Designing a minibinder against a DUF1826 domain-containing protein

The starting design was a 75-residue minibinder, modelled against a DUF1826 domain-containing protein from Rhodobacterales.

Target sequence: MLDLPRIATAMNASPDPRVLLTLGAEGVSLALWQRGLPDGLAAWLDGLPLEQLPRMRRTLPSAKVADAVRAACREAGATECADALAEEVATIARQATMALAAPMLEVRLSVSAGQPCPKWHVDAVPGRVLCTLRGPGTEFGPMDANGGAQSVHHMARGSVGAFRGALWPGRDLAGIVHRSPPATDGAPRLLLVIDPVDDLGAC

Starting binder sequence: MADLDELLERSGADYVFLLPFGGARMLVYVRPDDDDEWDVEIESDARSEEQAEYFRRILANILPPLPFEFPIRVR

The two are predicted to dock like this:
């Protein structure tokens, strides 16, 4: 019998952040770290107008993430809980480094008022870590025959999902699709996105 | 189907794994038994030996990466 690739559809969840390490196990395409945001941070983020939500796209090791988030808050002009946000994002980035086996990360704070990724998809990256910091959570589910979701699951705000992407190494194909949730008209959404980046070696 | 967060809350388990395969599914709950052991409870609606064998294989691959410093008991 030919040894054909299988579609990995296991979805693992725990309040223990070490569940994210199960992303590397055969058959797994999603590891979900169940958590919420501190109430003060959540309330602060909910009170910011769209133009004052922090935006960021940086390639850096996890140790530099807190300072980068603080800088993004200063640039946005809203710093009351910038330290709390920086610590939350840095904590998630440290876990992402381990889950993605990547010492360098591309870290994005993405602000939207619509549904920027409305179609079910697997990302064209090795892996991706997602966390909704404001607004409705990412939707996900096992891939059906048409590239959509067989069933729809929802990430809670503050939960951290590590997804296999299309470029995940090994024999299994990523079998969990995700999409941005339906938009609430005019309401901002803040999404944390972390991708692995190989260290760009200088010759 | 209940969301993974709801399954965690309702079960009181430390970990929940959900594996759909071929129209069947496996749910795995991992709970502490005492300081030295972890209990694994499995719910599966496998209809064939092939599905059951696949579920057993994937479970064996999922459990070792978890932070289990103690023996695991499957029920």
């Amino acid at each position: 019998m030919l040894d054909l690739p299988r579609i990995a559809t296991a979805m693992n969840a725990s309040p223990d952040p070490r569940v994210l390490l199960t992303l590397g196990a055969e058959g797994v395409s999603l590891a979900l770290w169940q958590r919420g945001l501190p109430d003060g941070l959540a309330a602060w983020l909910d009170g910011l107008p769209l133009e004052q939500l922090p935006r960021m796209r940086r390639t850096l090791p996890s140790a530099k993430v807190a300072d980068a988030v603080r800088a993004a808050c200063r640039e946005a002009g809203a710093t009351e809980c910038a330290d709390a946000l920086a610590e939350e994002v840095a904590t998630i980035a440290r876990q992402a480094t381990m889950a993605l086996a990547a010492p360098m990360l591309e870290v994005r704070l993405s602000v939207s008022a619509g549904q920027p990724c409305p179609k079910w998809h697997v990302d064209a990256v090795p892996g991706r870590v997602l966390c909704t910091l404001r607004g409705p959570g990412t939707e996900f589910g096992p891939m059906d025959a048409n590239g959509g979701a067989q069933s729809v699951h929802h990430m809670a705000r503050g939960s951290v999902g590590a997804f296999r992407g299309a470029l995940w190494p090994g024999r299994d194909l990523a079998g969990i699709v995700h999409r941005s949730p339906p938009a609430t008209d005019g309401a901002p959404r803040l999404l944390l996105v972390i991708d692995p980046v190989d260290d760009l070696g200088a010759c | 189907m209940a969301d993974l967060d709801e399954l965690l809350e309702r079960s009181g388990a430390d970990y929940v794994f959900l594996l759909p395969f071929g129209g069947a599914r496996m749910l795995v709950y991992v709970r502490p038994d005492d300081d030295d052991e972890w209990d694994v409870e499995i719910e599966s609606d496998a209809r064939s030996e092939e599905q059951a064998e696949y579920f057993r294989r994937i479970l064996a691959n999922i459990l070792p990466p978890l932070p289990f410093e103690f023996p695991i008991r499957v029920r």

Every structure and binding outcome described here was predicted by computation, and none was measured.

The binder's first strand paired with a target strand, with backbone hydrogen bonds joining binder Val16 to target Ala13 and binder Leu18 to target Met11. Binder Tyr15 and Pro20 added side-chain contacts at either end. The binder's first helix set Leu4 against target Ala13, Leu32 and Phe140, while its second helix and the following loop lay along target Arg18, Thr22, Glu26 and Val28. Below, residues belong to the binder unless marked as the target's.

1. The first mutation was Leu19 to Ile, in the paired strand, where leucine touched target Thr9 and Ala10. It was predicted to strengthen binding and was kept. Isoleucine touched only target Ala10, while Tyr54 gained a hydrogen bond to target Thr9. A beta-branched side chain may have suited the strand, although the contacts gave no clear explanation.

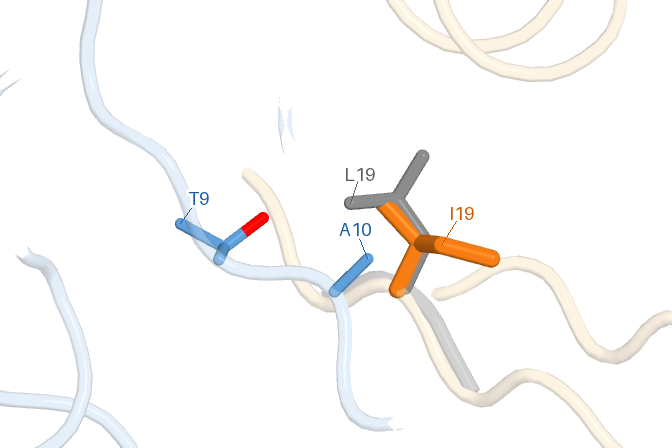
Leu19 to Ile beside target Thr9 and Ala10, with the old side chain gray, the new one orange and target residues blue. Only one of the repeated predictions is pictured each time, with dashes for its possible hydrogen bonds; the discussion ignores those that don't recur across predictions.

2. Pro20 to Asp replaced a ring that rested against target Thr9, Met11 and Pro142. The modelled interaction got weaker, so proline stayed. Aspartate preserved the backbone hydrogen bond to target Thr9 but none of the packing. A charged group was probably a poor match for this largely nonpolar patch.

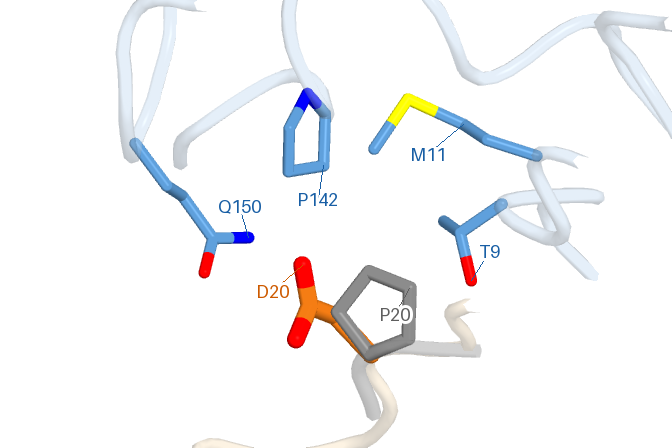
Pro20 to Asp, with target Thr9, Met11 and Pro142.

3. In the first helix, Leu8 to Arg changed a residue lying against target Ala13, Ser14, Pro15 and Gln34. This variant was expected to reduce affinity greatly and was dropped. The binder could no longer be placed reliably on the target. A long, charged side chain presumably fitted badly where leucine had nestled.

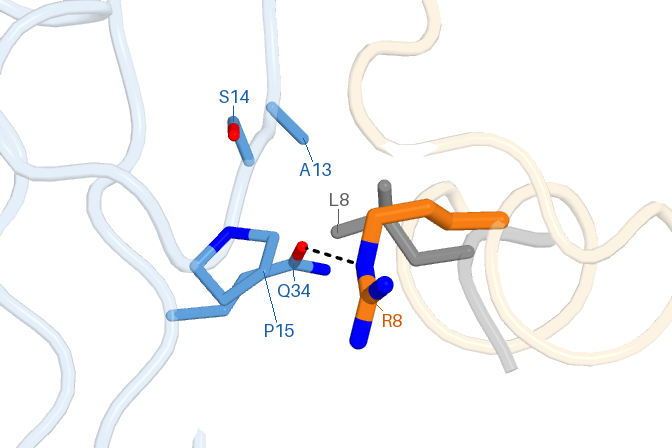
Leu8 to Arg, with target Ala13, Ser14, Pro15 and Gln34.

4. Tyr15 to Ala was combined with Tyr54 to Met. Tyr15 touched target Ser14, Asp16 and Val19 and hydrogen-bonded to that aspartate; Tyr54, in the second helix, hydrogen-bonded to target Thr9 and the backbone of target Ile7. The pair was predicted to weaken binding sharply and was discarded. No dependable binding arrangement emerged. Lost aromatic packing at position 15 was a plausible cause, but the two mutations could not be separated.

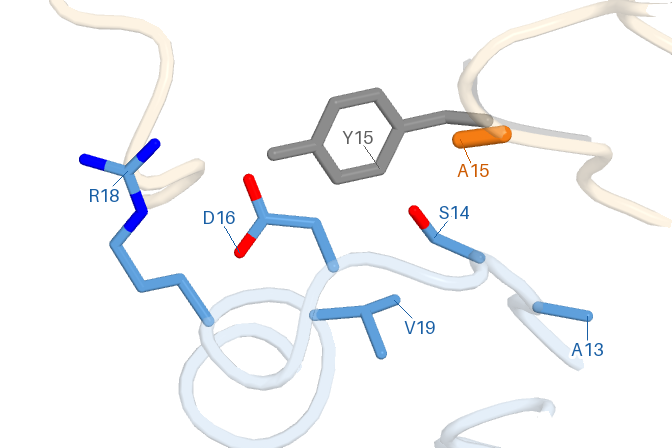
Tyr15 to Ala, with target Ser14, Asp16 and Val19.

5. Tyr54 to His altered only the tyrosine that bonded to target Ile7 and Thr9. The modelled interaction got stronger, making this the best design so far. Histidine both touched and hydrogen-bonded to target Thr9, and Arg57 took up a bond to the backbone of target Ile7, although Asn61 lost one to target Glu26. The smaller polar ring may have fitted this edge more comfortably.

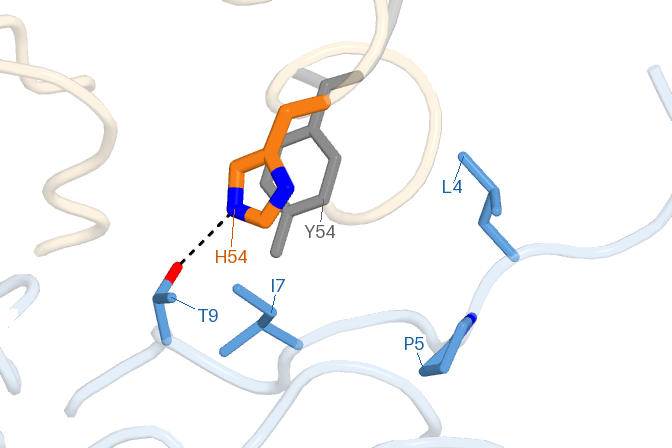
Tyr54 to His, with target Ile7 and Thr9.

6. Leu18 to Ala trimmed a strand side chain that leaned on target Met11. Predicted binding was essentially unchanged, and leucine was retained. Alanine lost the side-chain contact but kept the backbone hydrogen bond, suggesting that this position contributed mainly through strand pairing.

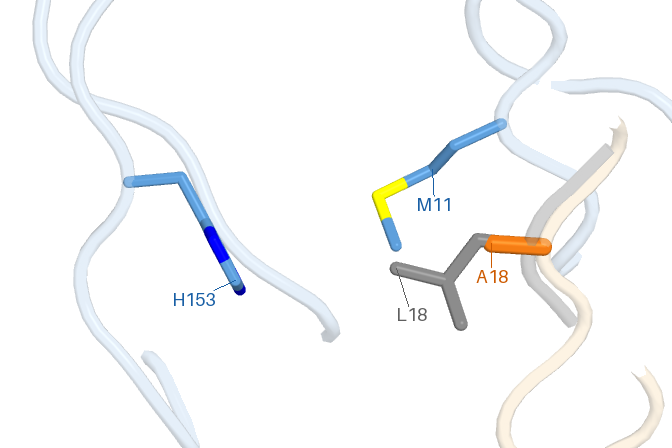
Leu18 to Ala, with target Met11 and His153.

7. Asp5 to Glu came with Ser48 to Thr. Asp5, in the first helix, touched target Gln34, whereas Ser48 sat in a loop without lasting target contact. The variant was expected to enhance affinity, and both mutations were carried forward. Glu5 reached target Leu32 and hydrogen-bonded to target Gln34, Ser159 and the Ala156 backbone. Asp3 also engaged target His153 and His154, and Leu4 met target Met11, while His54 and Arg57 let go of target Thr9 and Ile7. Thr48 made no consistent contact. Better seating of the first helix was a possible reason, though neither mutation was tested alone.

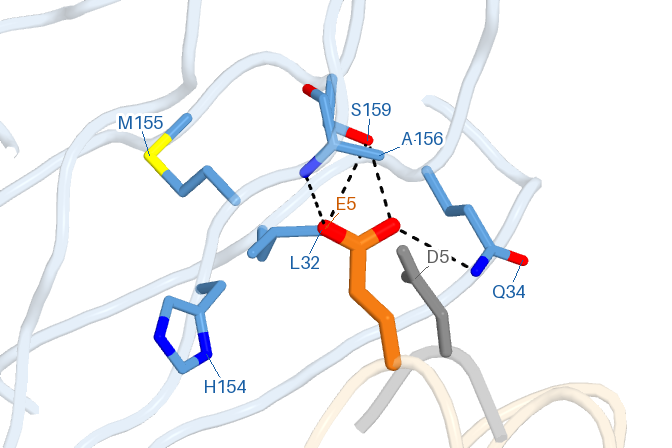
Asp5 to Glu, with target Leu32, Gln34, Ala156 and Ser159.

8. Pro65 to Ala changed the end of the second helix, where proline by now only grazed target Leu21 and Ala25. This mutation was predicted to strengthen binding and joined the best design so far. Alanine settled against target Thr22, a contact proline had made in the starting design. Removing the rigid ring may have let the helix end sit more closely.

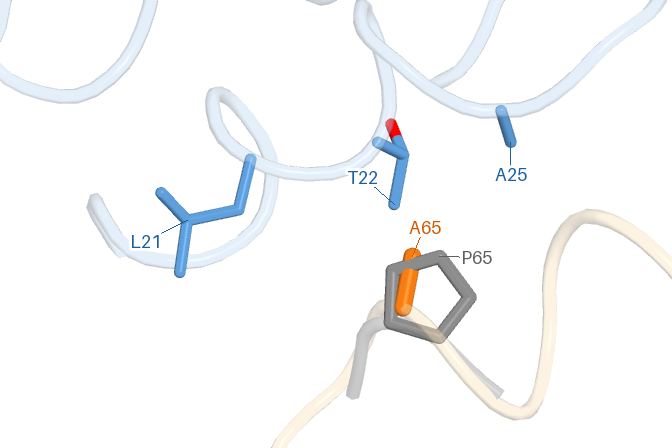
Pro65 to Ala, with target Leu21, Thr22 and Ala25.

9. Pro20 to Ala was paired with Tyr29 to Phe. Proline touched target Thr9, Met11 and Pro142; Tyr29, in the second strand, had no regular target partner. The modelled interaction got weaker, and neither was kept. Alanine retained the backbone bond to target Thr9 but packed only against target Pro142, and Phe29 stayed off the interface. Ala65 also lost target Thr22. Either thinner packing or an effect of the missing hydroxyl within the binder could have contributed.

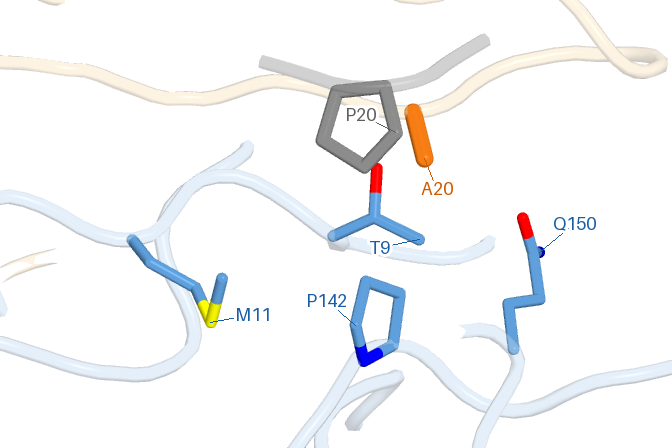
Pro20 to Ala, with target Thr9, Met11 and Pro142.

10. Pro20 to Ala was tried again at the same patch, now with Phe70 to Lys, at a loop position lacking stable target contact. Expected affinity stayed about level, and the pair was not adopted. Ala20 made the same contacts as before, and Lys70 found no partner. Alanine therefore seemed tolerable, casting suspicion on Tyr29 to Phe in the previous variant, unless lysine had offset a loss here.

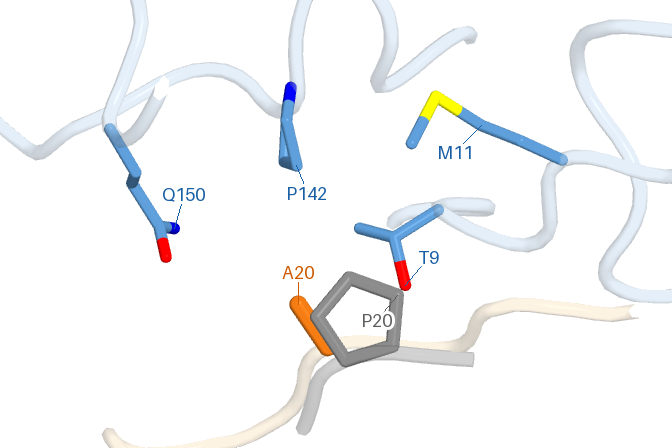
Pro20 to Ala, with target Thr9, Met11, Pro142 and Gln150.

11. Phe68 to Asp changed another loop residue with no persistent target contact. The modelled interaction was much the same, so phenylalanine remained. Asp68 did not engage the target, but neighbouring Glu69 formed a salt bridge with target Arg18. Exposed charge pairs often add little because water competes for them, which may have applied here.

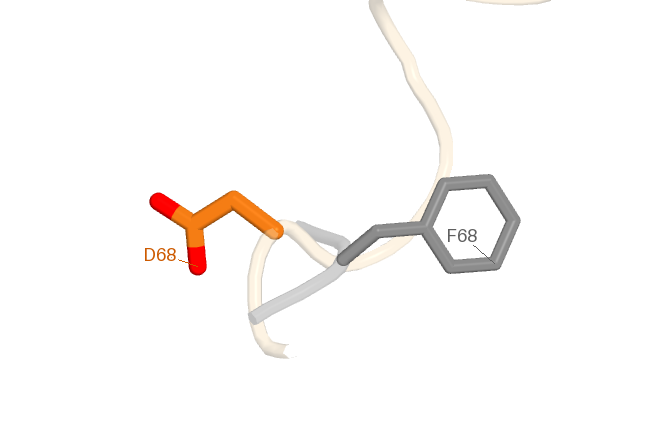
Phe68 to Asp, with no target residue near enough to be drawn.

12. Tyr15 to Lys replaced the ring that lay across target Ser14, Asp16 and Val19. It was predicted to weaken binding greatly and was rejected. Lysine touched target Asn12 and Ser14 and formed no salt bridge with target Asp16. The second helix also lost a hydrogen bond to target Glu26 and contact with target Val28. A flexible, charged chain apparently could not stand in for a broad aromatic face.

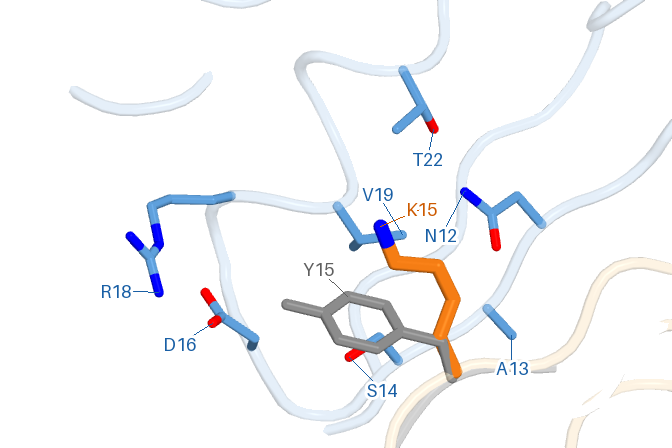
Tyr15 to Lys, with target Asn12, Ser14, Asp16 and Val19.

13. Glu5 to Leu exchanged a residue that touched target Leu32 and hydrogen-bonded to target Gln34, Ala156 and Ser159. Predicted affinity hardly moved, and glutamate stayed. Leucine lay against target Leu32, Gln34, Met155 and Ala156 without those hydrogen bonds, so the site appeared to accept nonpolar contact as readily as polar contact.

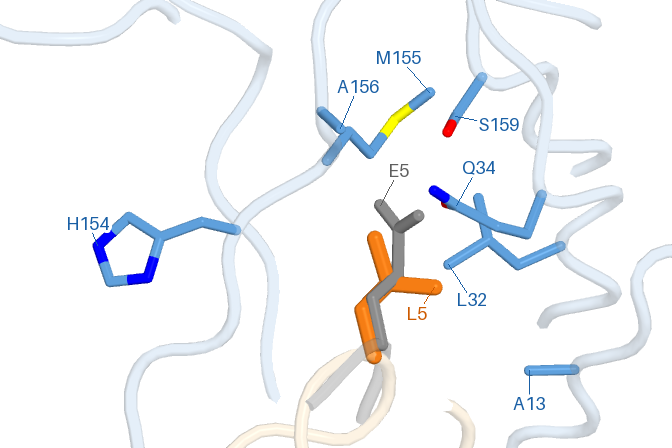
Glu5 to Leu, with target Leu32, Gln34, Met155 and Ala156.

14. Leu8 to Phe was combined with Pro67 to Arg. Leucine contacted target Ala13, Ser14, Pro15 and Gln34, and the loop proline rested on target Arg18. Together the mutations were expected to reduce affinity, and both were dropped. Phe8 kept only target Pro15 and Gln34, while Arg67 shifted to target Leu21. The phenyl ring may have been too bulky, or arginine unwelcome near target Arg18; this variant could not distinguish the two.

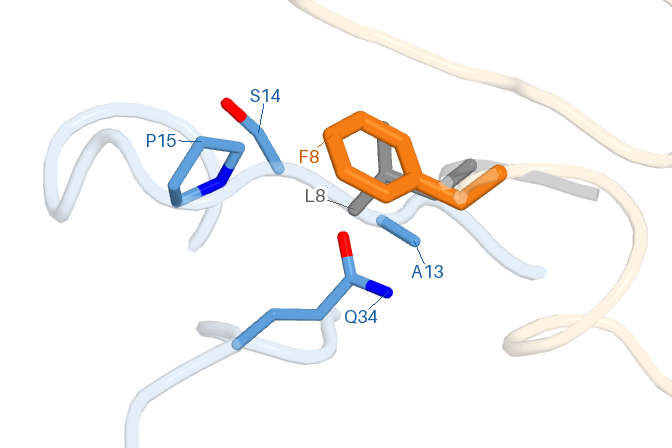
Leu8 to Phe, with target Ala13, Ser14, Pro15 and Gln34.

15. Glu9 to Asp accompanied Ile19 to Leu. Glu9, in the first helix, touched and hydrogen-bonded to target Gln34, and Ile19 touched target Ala10. The modelled interaction held steady, leaving the best design so far in place. Asp9 kept the hydrogen bond, and Leu19 kept the contact with target Ala10. Isoleucine's earlier advantage may thus have depended on its surroundings, or aspartate may have compensated for its removal.

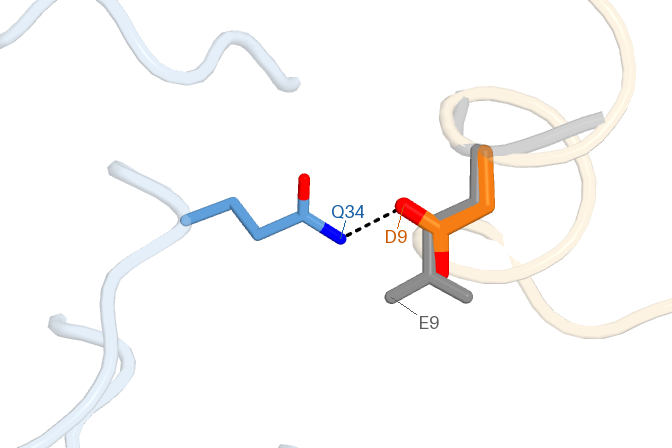
Glu9 to Asp, with target Gln34.

16. Glu5 to Asn shortened and neutralized the side chain that reached target Leu32, Gln34, Ala156 and Ser159. No real change in binding was predicted, and the mutation was not kept. Asparagine traded those contacts for a hydrogen bond to the backbone of target His154, again suggesting that glutamate's particular network was dispensable.

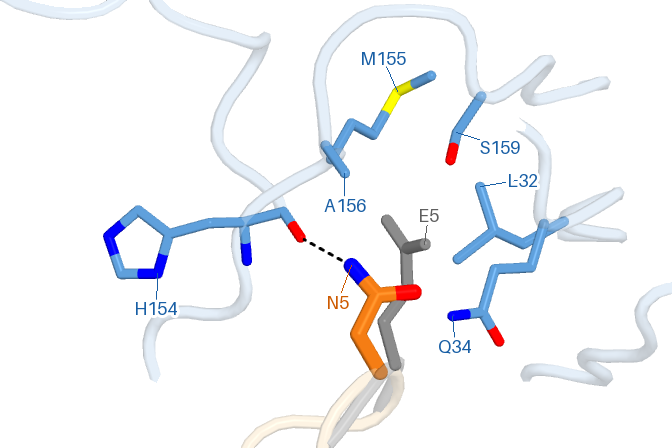
Glu5 to Asn, with target Leu32, Gln34, His154 and Ser159.

17. Tyr15 to Phe came with Pro67 to Glu. Tyrosine covered target Ser14, Asp16 and Val19 and hydrogen-bonded to the aspartate, while proline touched target Arg18. Expected affinity was about the same, and neither mutation was adopted. Phe15 preserved the packing without the hydrogen bond, and Glu67 merely brushed target Arg18. Set beside the lysine result, this suggested that the ring at position 15 mattered more than its hydroxyl.

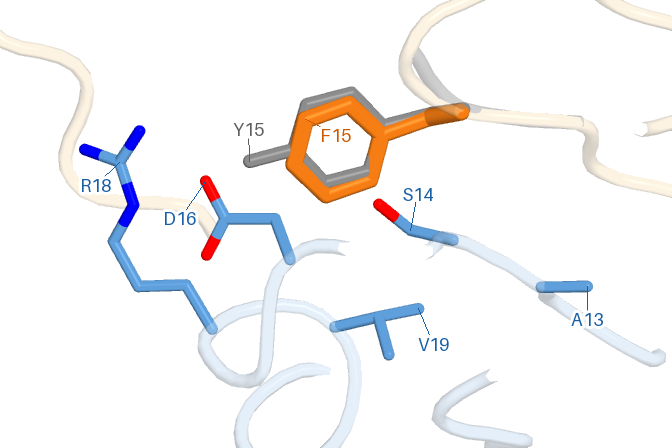
Tyr15 to Phe, with target Ser14, Asp16 and Val19.

The best design overall was variant 8, which carried Asp5 to Glu, Leu19 to Ile, Ser48 to Thr, Tyr54 to His and Pro65 to Ala. Its interface was modelled with confidence, and it was predicted to bind far more strongly than the starting design.

Final binder sequence: MADLEELLERSGADYVFLIPFGGARMLVYVRPDDDDEWDVEIESDARTEEQAEHFRRILANILPALPFEFPIRVR

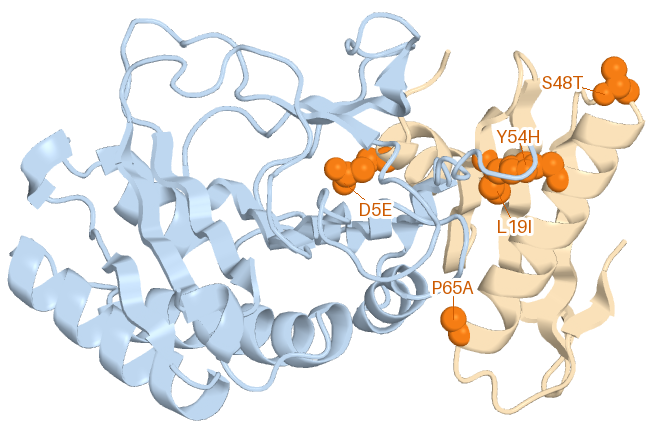
The final complex, with the target pale blue, the binder pale orange and side chains that differ from the start as orange spheres.

For this target, the predictions favored a binder strand paired through Val16 and Leu18 with target Ala13 and Met11, flanked by well-fitted side chains. The clearest preferences were an aromatic ring at position 15, over target Ser14, Asp16 and Val19, and leucine at position 8, beside target Pro15 and Gln34. They also favored a compact nonpolar residue such as proline at position 20 and alanine at 65, against target Thr22. Leu4 and Ile62 supplied further packing but were never varied.

Isoleucine at 19 and histidine at 54 helped predicted binding when introduced, though the first preference was uncertain and His54 had no lasting target contact in the final model. Position 5 accepted glutamate, leucine or asparagine, and position 18 accepted alanine. Above all, the predictions favored keeping charge out of the packing sites, avoiding arginine at 8, lysine at 15 and aspartate at 20.